Substitutions in a nanobody directed at the helical face of an actinomycete hydrolase

The most distinctive feature of the site was an arginine that rose from a helix and was met by binder side chains from more than one loop. Its long side chain offered a flat, greasy stem and a positively charged end, so it could be approached by rings, aliphatic groups or acids. The target was a hydrolase from Actinomycetes, and the chain studied may be one domain of it. The binder was a nanobody, a single antibody domain that reaches its target mainly through three loops, CDR1 to CDR3. All structures and binding effects described here were computed; none was measured in a laboratory.

Target sequence: MVRVLIHHGWTNRRQPDVWHRHLTSSLRQAGHQVIYPQFPSTDNPILAEWQELLIAELGHLKEAGEGETVMIAHSLGCVNWMQAAASGLIDEPVDRLLLVAPADPKLLGDVPGVDLDLKKTATRDAILSSATSITLVGSDGDPWIPDGIDQTFGRHLGIESVVIPGAKHLSLADGWGYWQGVIDWVLDPNADITVR

Starting nanobody sequence: QVQLQESGGGSVQAGGSLRLSCVASGSSSRFTIIDWYRQAPGKQRELVAGIFAGGTTWYGDFVKGRFTISRDNAKNTVYLQMDSLKPEDTAVYYCAALLVVGGGFVYEYWGHGTQVTVSS

The two are predicted to dock like this:
């Protein structure tokens, strides 16, 4: 039994055929708990409102009983988690954190409240303390991470990324509807997450 | 306990080359990151280059292709090849290592430094 919280990114409406939704359905059909909330005002997000919902849903996940806790975040969802951790809002770690294609904070100027400085060791330490295990996944050619995921995130966090070539931002528009690797990885952390 | 030892520093004419080495001892653990930093008199310490255990590298902006970081896992050694050296590269060069051990545990280690002097 795993208990999973799935956090979508900017402009996402949990539309059909996005990998978050297929993951949710597959895990629920296998008898696992999944919390997959719609974050408010997805086209014009305010980070404080996203943090409030994230923390509330994380509380519900932890109340649900026994089993491994798994946090899966995509794009702006990654920034929301990392900033929540840096702000001291994550009071107990989850067992596993998956950060998929985090958006470079420098490109998030239109999202009020984003304030994430990965150069600070206190920020790194808070993020690393937010989970027992952290996996960083991304791709080449991601317009939301123009300098690359390891240059922007990995080297500051001490986490070497897993790179899926040609996946861009891992969005629905990039063709990322079904992602077998992430389903397998939730069920077995040793599985090859890069399998499409 | 873990110790980092730099070597390969010295004096060189502008345009010359040096190869720095950082040897890690005292632990069987493979470091997540090994970095090179430098500090010139009166200046702040700055990142020169870094390398992940898996081989991914990064460089400070001032490097502009002149330096190359590499590692030899069999010798537990990280190298910094410095070519086309300029007088402004004169500094003490430090090796630093980061060990990230799940559950939020992070360990940082520093070497004693090696002097690089580039004369015009």
């Amino acid at each position: 039994m795993v208990r999973v919280l799935i956090h979508h990114g900017w402009t996402n409406r949990r539309q059909p055929d996005v990998w978050h939704r297929h993951l949710t359905s597959s895990l629920r059909q296998a008898g696992h708990q999944v919390i997959y909330p719609q974050f408010p005002s997805t086209d014009n997000p305010i980070l404080a409102e996203w943090q409030e919902l994230l923390i509330a849903e994380l509380g519900h996940l932890k109340e649900a009983g026994e089993g491994e806790t798994v946090m899966i975040a995509h794009s702006l969802g990654c920034v929301n988690w990392m900033q929540a951790a840096a702000s001291g809002l994550i009071d107990e770690p989850v067992d596993r954190l998956l950060l998929v294609a985090p958006a470079d904070p420098k490109l998030l100027g239109d999202v009020p409240g984003v304030d994430l400085d990965l150069k600070k060791t206190a920020t790194r330490d808070a993020i690393l303390s937010s989970a027992t295990s952290i996996t960083l996944v991304g791709s080449d050619g991601d317009p939301w991470i123009p300098d690359g995921i390891d240059q922007t995130f990995g080297r500051h966090l001490g986490i070497e990324s897993v790179v899926i070539p040609g996946a861009k931002h891992l969005s629905l528009a990039d063709g990322w509807g079904y992602w077998q690797g992430v389903i397998d990885w939730v069920l077995d952390p040793n599985a090859d997450i890069t399998v499409r | 306990q873990v110790q980092l030892q730099e070597s390969g520093g010295g004096s060189v004419q502008a345009g010359g080359s040096l190869r720095l080495s950082c040897v890690a001892s005292g632990s069987s653990s493979r470091f997540t990151i090994i970095d090179w930093y430098r500090q010139a008199p009166g200046k702040q310490r700055e990142l020169v280059a870094g390398i992940f255990a898996g081989g991914t590298t990064w460089y400070g902006d001032f490097v502009k292709g002149r330096f190359t970081i590499s590692r030899d896992n069999a010798k537990n050694t990280v190298y910094l090849q410095m070519d086309s050296l300029k007088p402004e590269d004169t500094a003490v060069y430090y090796c630093a290592a980061l060990l990230v051990v799940g559950g939020g545990f992070v360990y940082e280690y520093w070497g004693h430094g090696t002097q690089v002097t580039v004369s015009s």

Residues were numbered sequentially along each chain, not by an antibody scheme. The arginine was target Arg155. In the starting model it was covered by binder Ile33 (CDR1) and by Phe52 and Trp58 (CDR2). Phe52 also spread over target Asp150, Gly154, Gly158, Ile159 and Glu160, while binder Thr56 hydrogen-bonded to Glu160. From CDR3, binder Val100 lay against target Leu128 and Gly158, and binder Glu108 formed a salt bridge with a second arginine, Arg124. This starting nanobody was the first incumbent, the design against which the next was compared.

The first design carried p.Val106Ala, in CDR3. The change was predicted to make the binder's hold on the target neither tighter nor looser, and the incumbent was kept. Val106 had rested on target Arg124; the smaller alanine made only faint contact with Arg124, Asp125 and Leu128. The trimmed contact was probably worth little in this background.

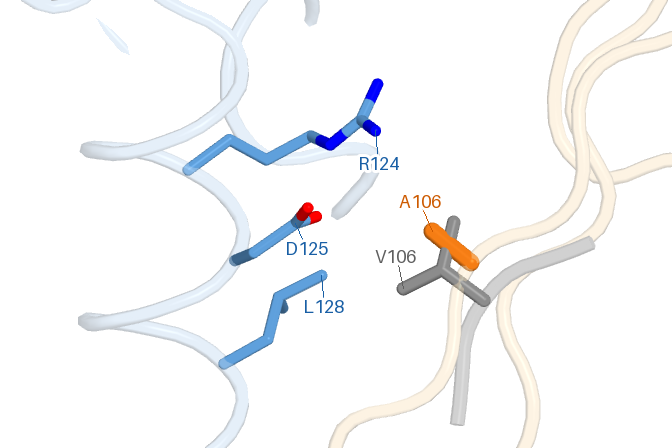
Close-up of p.Val106Ala, with the old side chain in gray, the new one in orange and target residues Arg124, Asp125 and Leu128 in blue. Throughout, dashed lines are the polar contacts of just the one model drawn; the discussion ignores those that don't recur across predictions.

The next design combined p.Val100Ile + p.Gly102Thr, both in CDR3. This variant was predicted to be a much weaker binder than the incumbent, which was retained. Ile100 still lay against target Leu128 and Gly158, but Thr102 lost the slight contact Gly102 had made with target Thr132, and the neighboring Gly103 lost its backbone hydrogen bond there. Added bulk in the loop may have been to blame, though the pair could not be separated.

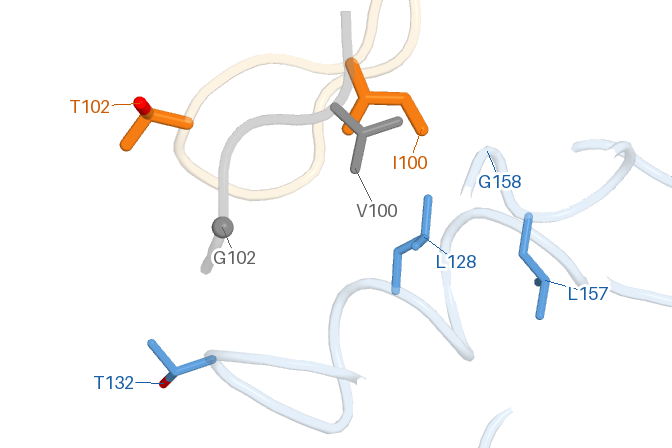
Close-up of p.Val100Ile + p.Gly102Thr, with target residues Leu128, Thr132, Leu157 and Gly158 drawn.

The third design held p.Glu108Asp, in CDR3. Its likely effect was that predicted binding became neither stronger nor weaker, and the incumbent stood. Glu108 had formed a salt bridge with target Arg124, and the shorter Asp108 formed one too. Retention of the negative charge probably accounts for the even result.

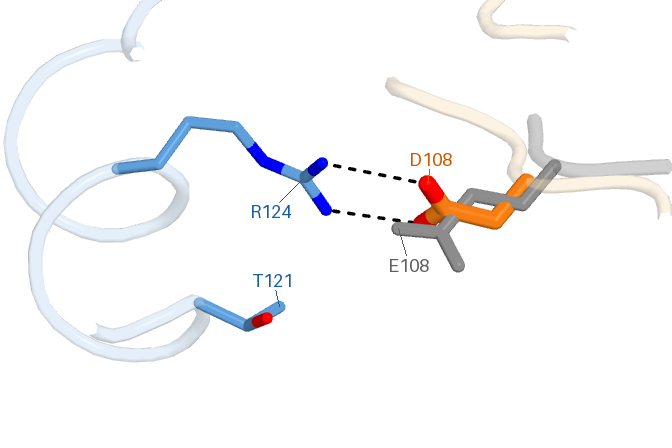
Close-up of p.Glu108Asp, with target residues Thr121 and Arg124 drawn.

p.Trp58Tyr + p.Gly102Thr followed, joining a CDR2 substitution to one in CDR3. The effect on predicted binding was neutral, and the incumbent was unchanged. Tyr58 lay against target Arg155 as Trp58 had, presumably because either aromatic ring can cover the arginine's stem. The Gly103 backbone bond to Thr132 was lost again, here without a predicted net cost.

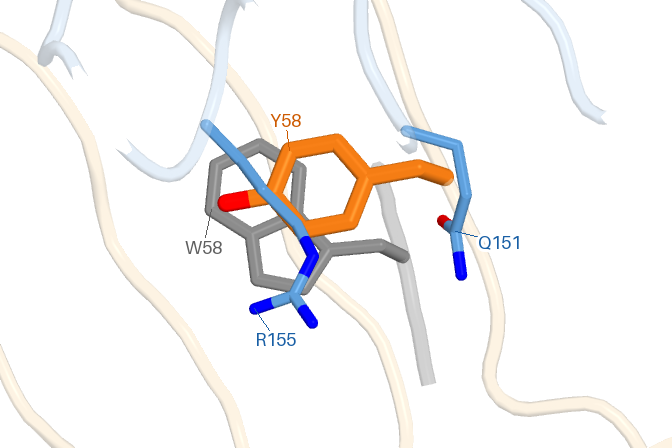
Close-up of p.Trp58Tyr, with target residues Gln151 and Arg155 drawn.

In the next design p.Trp58Tyr was paired with p.Thr32Ser, in CDR1. The binder's hold on the target was predicted to be tighter, and this design became the incumbent. Ser32 kept the contact of Thr32 with target Gly158, and Tyr58 kept that with Arg155. Binder Ile33 now reached Gly158 as well, and Val106 met Leu128, although Phe52 drew away from Gly158. The smaller serine may have eased the fit beside Gly158, but the gain belonged to the pair.

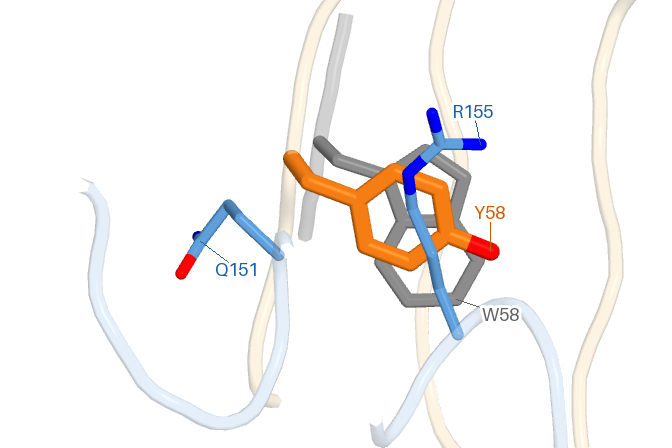
Close-up of p.Trp58Tyr, with target residues Gln151 and Arg155 drawn.

p.Thr56Lys + p.Val100Arg then placed two positive charges in the interface, one in CDR2 and one in CDR3. This variant was predicted to be a far weaker binder than the incumbent, which was kept. Lys56 formed a salt bridge with target Asp150 and hydrogen bonds to Ser161, but gave up the bonds of Thr56 to Glu160. Arg100 made only loose contact where Val100 had lain against Leu128 and Gly158. A charged group probably suited that apolar spot poorly, although neither substitution was tested alone.

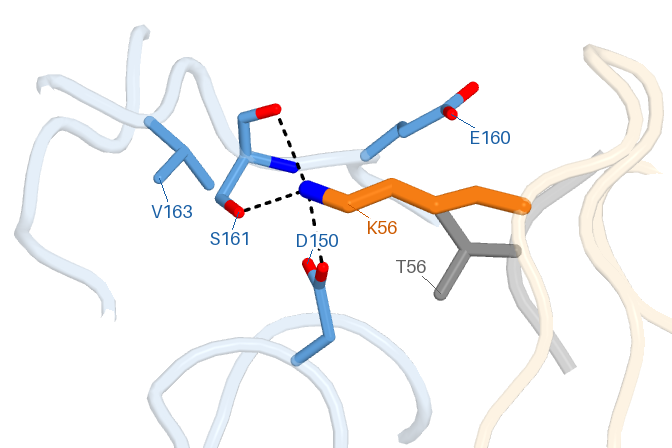
Close-up of p.Thr56Lys, with target residues Asp150, Glu160, Ser161 and Val163 drawn.

The following design carried p.Ile33Val, in CDR1. Its likely effect was that predicted binding became stronger, and it replaced the incumbent. Val33 still rested on target Arg155 but no longer on Gly158. Around it, binder Asp35 formed a salt bridge with Arg155 and Tyr37 a hydrogen bond, while Gly54 lost its backbone bond to Glu160. The slightly smaller side chain may have left room for these polar partners of the arginine.

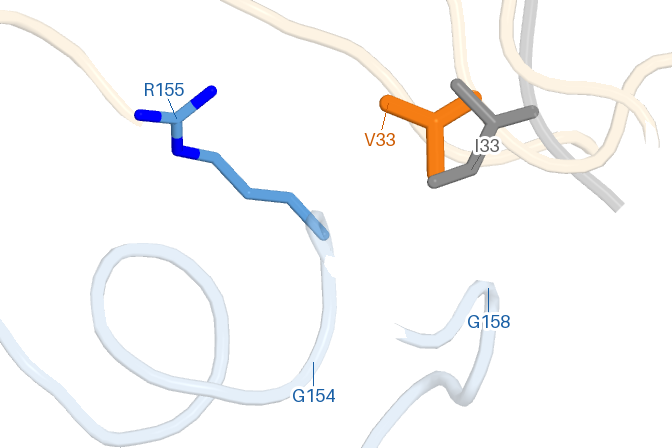
Close-up of p.Ile33Val, with target residues Gly154, Arg155 and Gly158 drawn.

p.Ser32Tyr returned to CDR1. The effect on predicted binding was strongly detrimental, and the incumbent stayed in place. Tyr32 touched the same target residue, Gly158, as Ser32 had, so the contacts did not explain the loss. The much larger side chain may simply have been hard to accommodate.

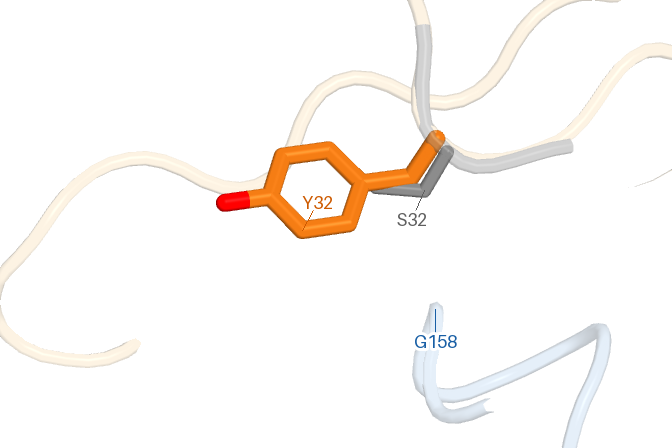
Close-up of p.Ser32Tyr, with target residue Gly158 drawn.

The next design bore p.Tyr59Arg, at the end of CDR2. The binder's predicted hold became neither tighter nor looser, and the incumbent was kept. Tyr59 had only grazed target Gln151, and Arg59 did the same. The backbone bond from Thr56 to Glu160 disappeared, without a predicted net penalty. Position 59 was probably too peripheral for its side chain to matter much.

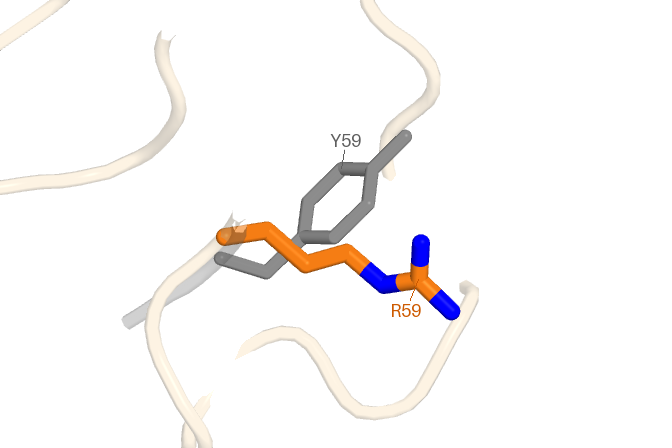
Close-up of p.Tyr59Arg, with no target residue close enough to be drawn.

p.Leu98Phe lay at the start of CDR3. This variant was predicted to be a much weaker binder than the incumbent, which was not replaced. Leu98 had made light contact with target Arg124, Arg155, His156, Leu157 and Gly158; Phe98 kept no steady contact with any of them. Tyr58 also withdrew from Gln151. The bulkier ring probably did not fit where leucine had.

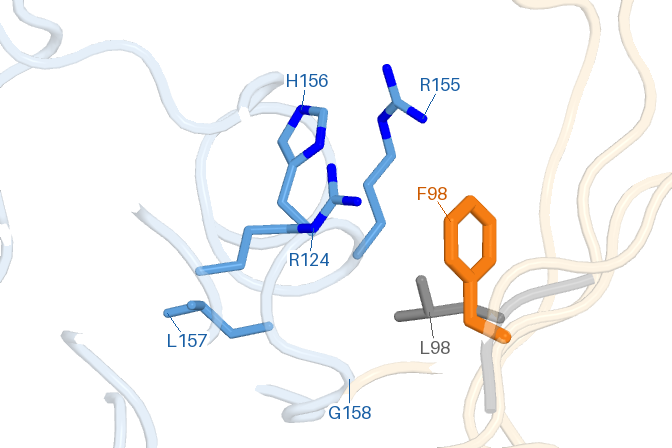
Close-up of p.Leu98Phe, with target residues Arg124, Arg155, His156, Leu157 and Gly158 drawn.

A further CDR3 design contained p.Gly104Arg. Its likely effect was a gain in predicted binding, and it became the incumbent. Arg104 made the same light contacts as Gly104, with target Asp125, Leu128 and Ser129, while Gly103 lost a backbone hydrogen bond to Ser129. No salt bridge was modelled, but a positive charge near the acidic Asp125 may have helped.

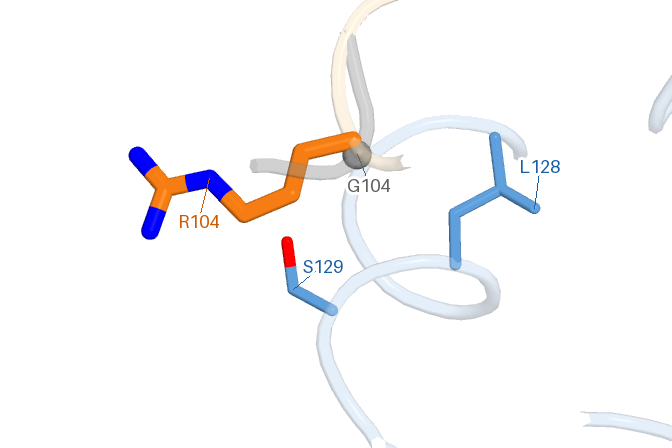
Close-up of p.Gly104Arg, with target residues Leu128 and Ser129 drawn.

p.Arg104Tyr + p.Val106Asn altered that same stretch. The effect on predicted binding was severely detrimental, and the incumbent remained. Tyr104 lay against target Ser129, and Asn106 hydrogen-bonded to Arg124 and Asp125. In exchange, Val106's apolar contact with Arg124 and its backbone bond to Asp125 were lost, as was the positive charge of Arg104. The new contacts evidently did not compensate in the model, but the two causes could not be told apart.

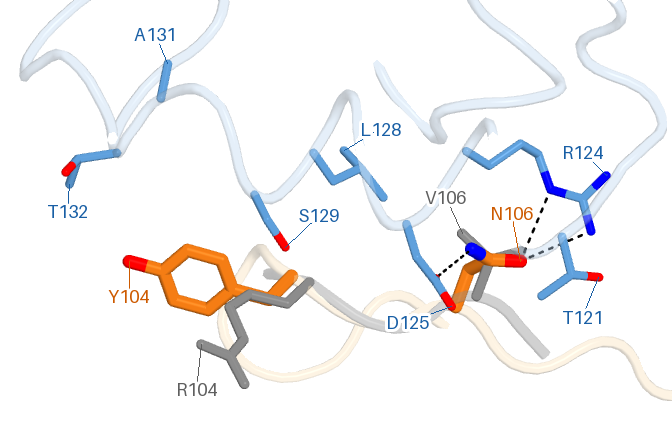
Close-up of p.Arg104Tyr + p.Val106Asn, with target residues Thr121, Arg124, Asp125, Leu128, Ser129, Ala131 and Thr132 drawn.

p.Phe52Ser + p.Gly55Arg changed CDR2. The binder's hold was predicted to be far looser, and the incumbent was retained. Phe52 had covered target Asp150, Gly154, Arg155, Ile159 and Glu160; Ser52 had no steady contact, nor did Arg55, and the nanobody settled in a different pose. Loss of the large aromatic surface is the likelier reason, though the substitutions were made together.

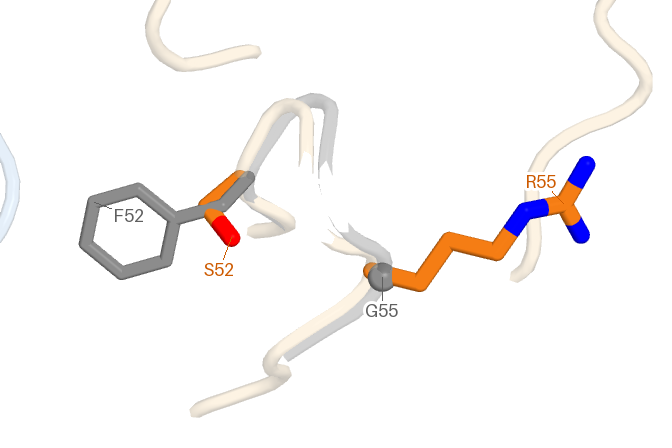
Close-up of p.Phe52Ser + p.Gly55Arg, with the old binder laid onto the new pose and no target residue close enough to be drawn.

p.Ser32Asp came next, again in CDR1. This variant was predicted to be no different from the incumbent in binding, and was not carried forward. Asp32 touched target Gly158 more lightly than Ser32 had. Elsewhere Leu98 met His156, Val100 met Leu128, and Arg104 hydrogen-bonded to Ser129, which may have offset the loss.

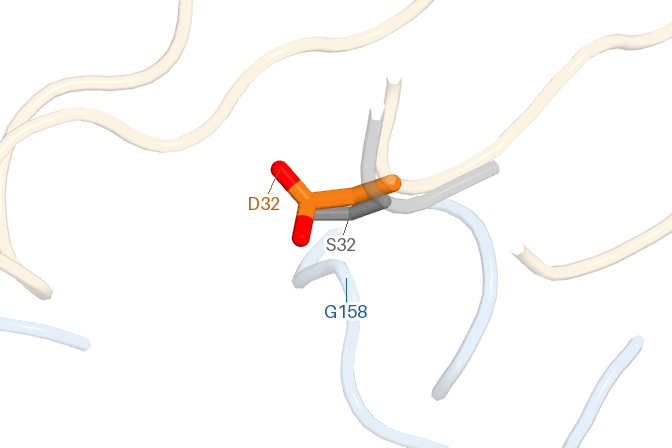
Close-up of p.Ser32Asp, with target residue Gly158 drawn.

The next design joined p.Leu98Glu + p.Val100Ile in CDR3. Its likely effect was that predicted binding became weaker, and the incumbent stood. Glu98 formed a salt bridge with target Arg124, and Ile100 rested on Leu128. Arg124 was already paired with binder Glu108, so a second acid may have added little while costing the apolar leucine. The pair left this unproven.

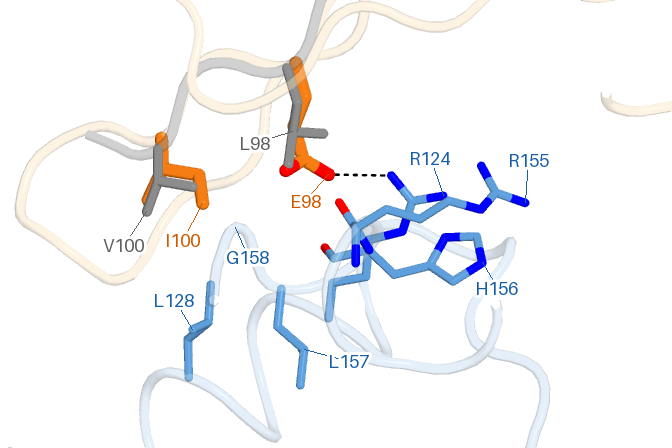
Close-up of p.Leu98Glu + p.Val100Ile, with target residues Arg124, Leu128, Arg155, His156, Leu157 and Gly158 drawn.

Another design contained p.Phe105Leu, in CDR3. The effect on predicted binding was detrimental, and the incumbent was kept. Leu105 grazed target Asp125 just as Phe105 had, so the contacts did not account for the result; loss of the aromatic ring may have mattered in some other way.

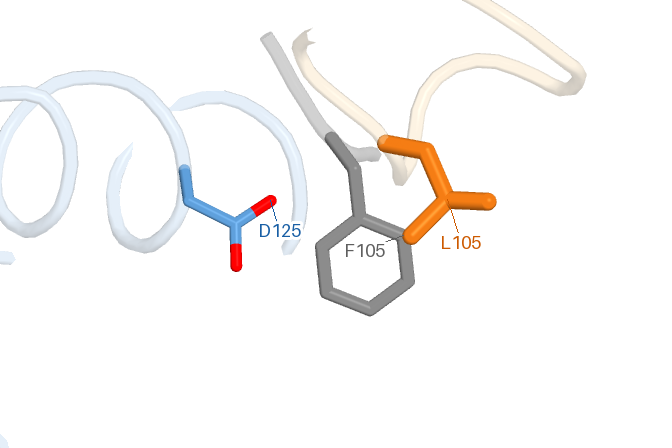
Close-up of p.Phe105Leu, with target residue Asp125 drawn.

The overall best was therefore the design that brought in p.Gly104Arg, which also carried p.Thr32Ser, p.Ile33Val and p.Trp58Tyr. It was predicted to bind far more strongly than the starting nanobody.

Final nanobody sequence: QVQLQESGGGSVQAGGSLRLSCVASGSSSRFSVIDWYRQAPGKQRELVAGIFAGGTTYYGDFVKGRFTISRDNAKNTVYLQMDSLKPEDTAVYYCAALLVVGGRFVYEYWGHGTQVTVSS

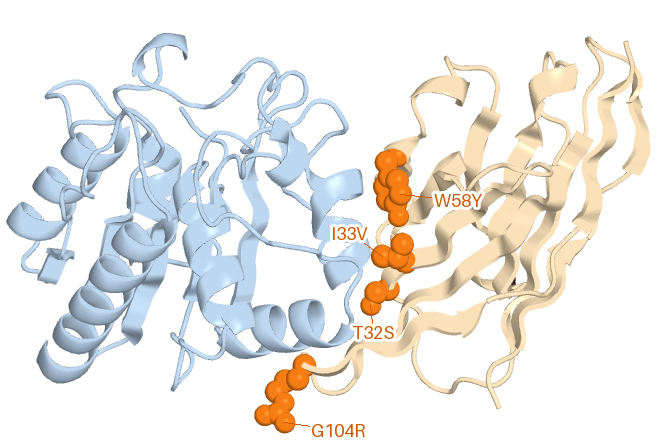
The whole final complex, with the target in pale blue, the binder in pale orange and the side chains that differ from the start as orange spheres.

Taken together, the predictions favored a binder that surrounded target Arg155 with complementary groups: a compact aliphatic residue at 33, an aromatic ring at 58, and Asp35 and Tyr37 for its polar end. They favored keeping Phe52 as the broad contact of CDR2 and Thr56 as the partner of Glu160, although both were tested only in pairs. At 32 a small side chain was preferred; aspartate was tolerated and tyrosine was not. In CDR3, an acid at 108 suited Arg124, leucine was preferred to phenylalanine at 98, where glutamate was tried only in a pair, and phenylalanine was preferred to leucine at 105. Arginine was favored over glycine at 104, near Asp125. Position 106 tolerated alanine in the starting background, whereas asparagine was tried only alongside the loss of Arg104. The predictions advised against bulk at 32 and 98 and, more tentatively, against charge at 100. New salt bridges or hydrogen bonds did not reliably repay the loss of a well-fitted apolar contact. One blemish remained in the best design: binder Asp61 lay near target Asp147, a pairing of like charges that no substitution at 61 had tested.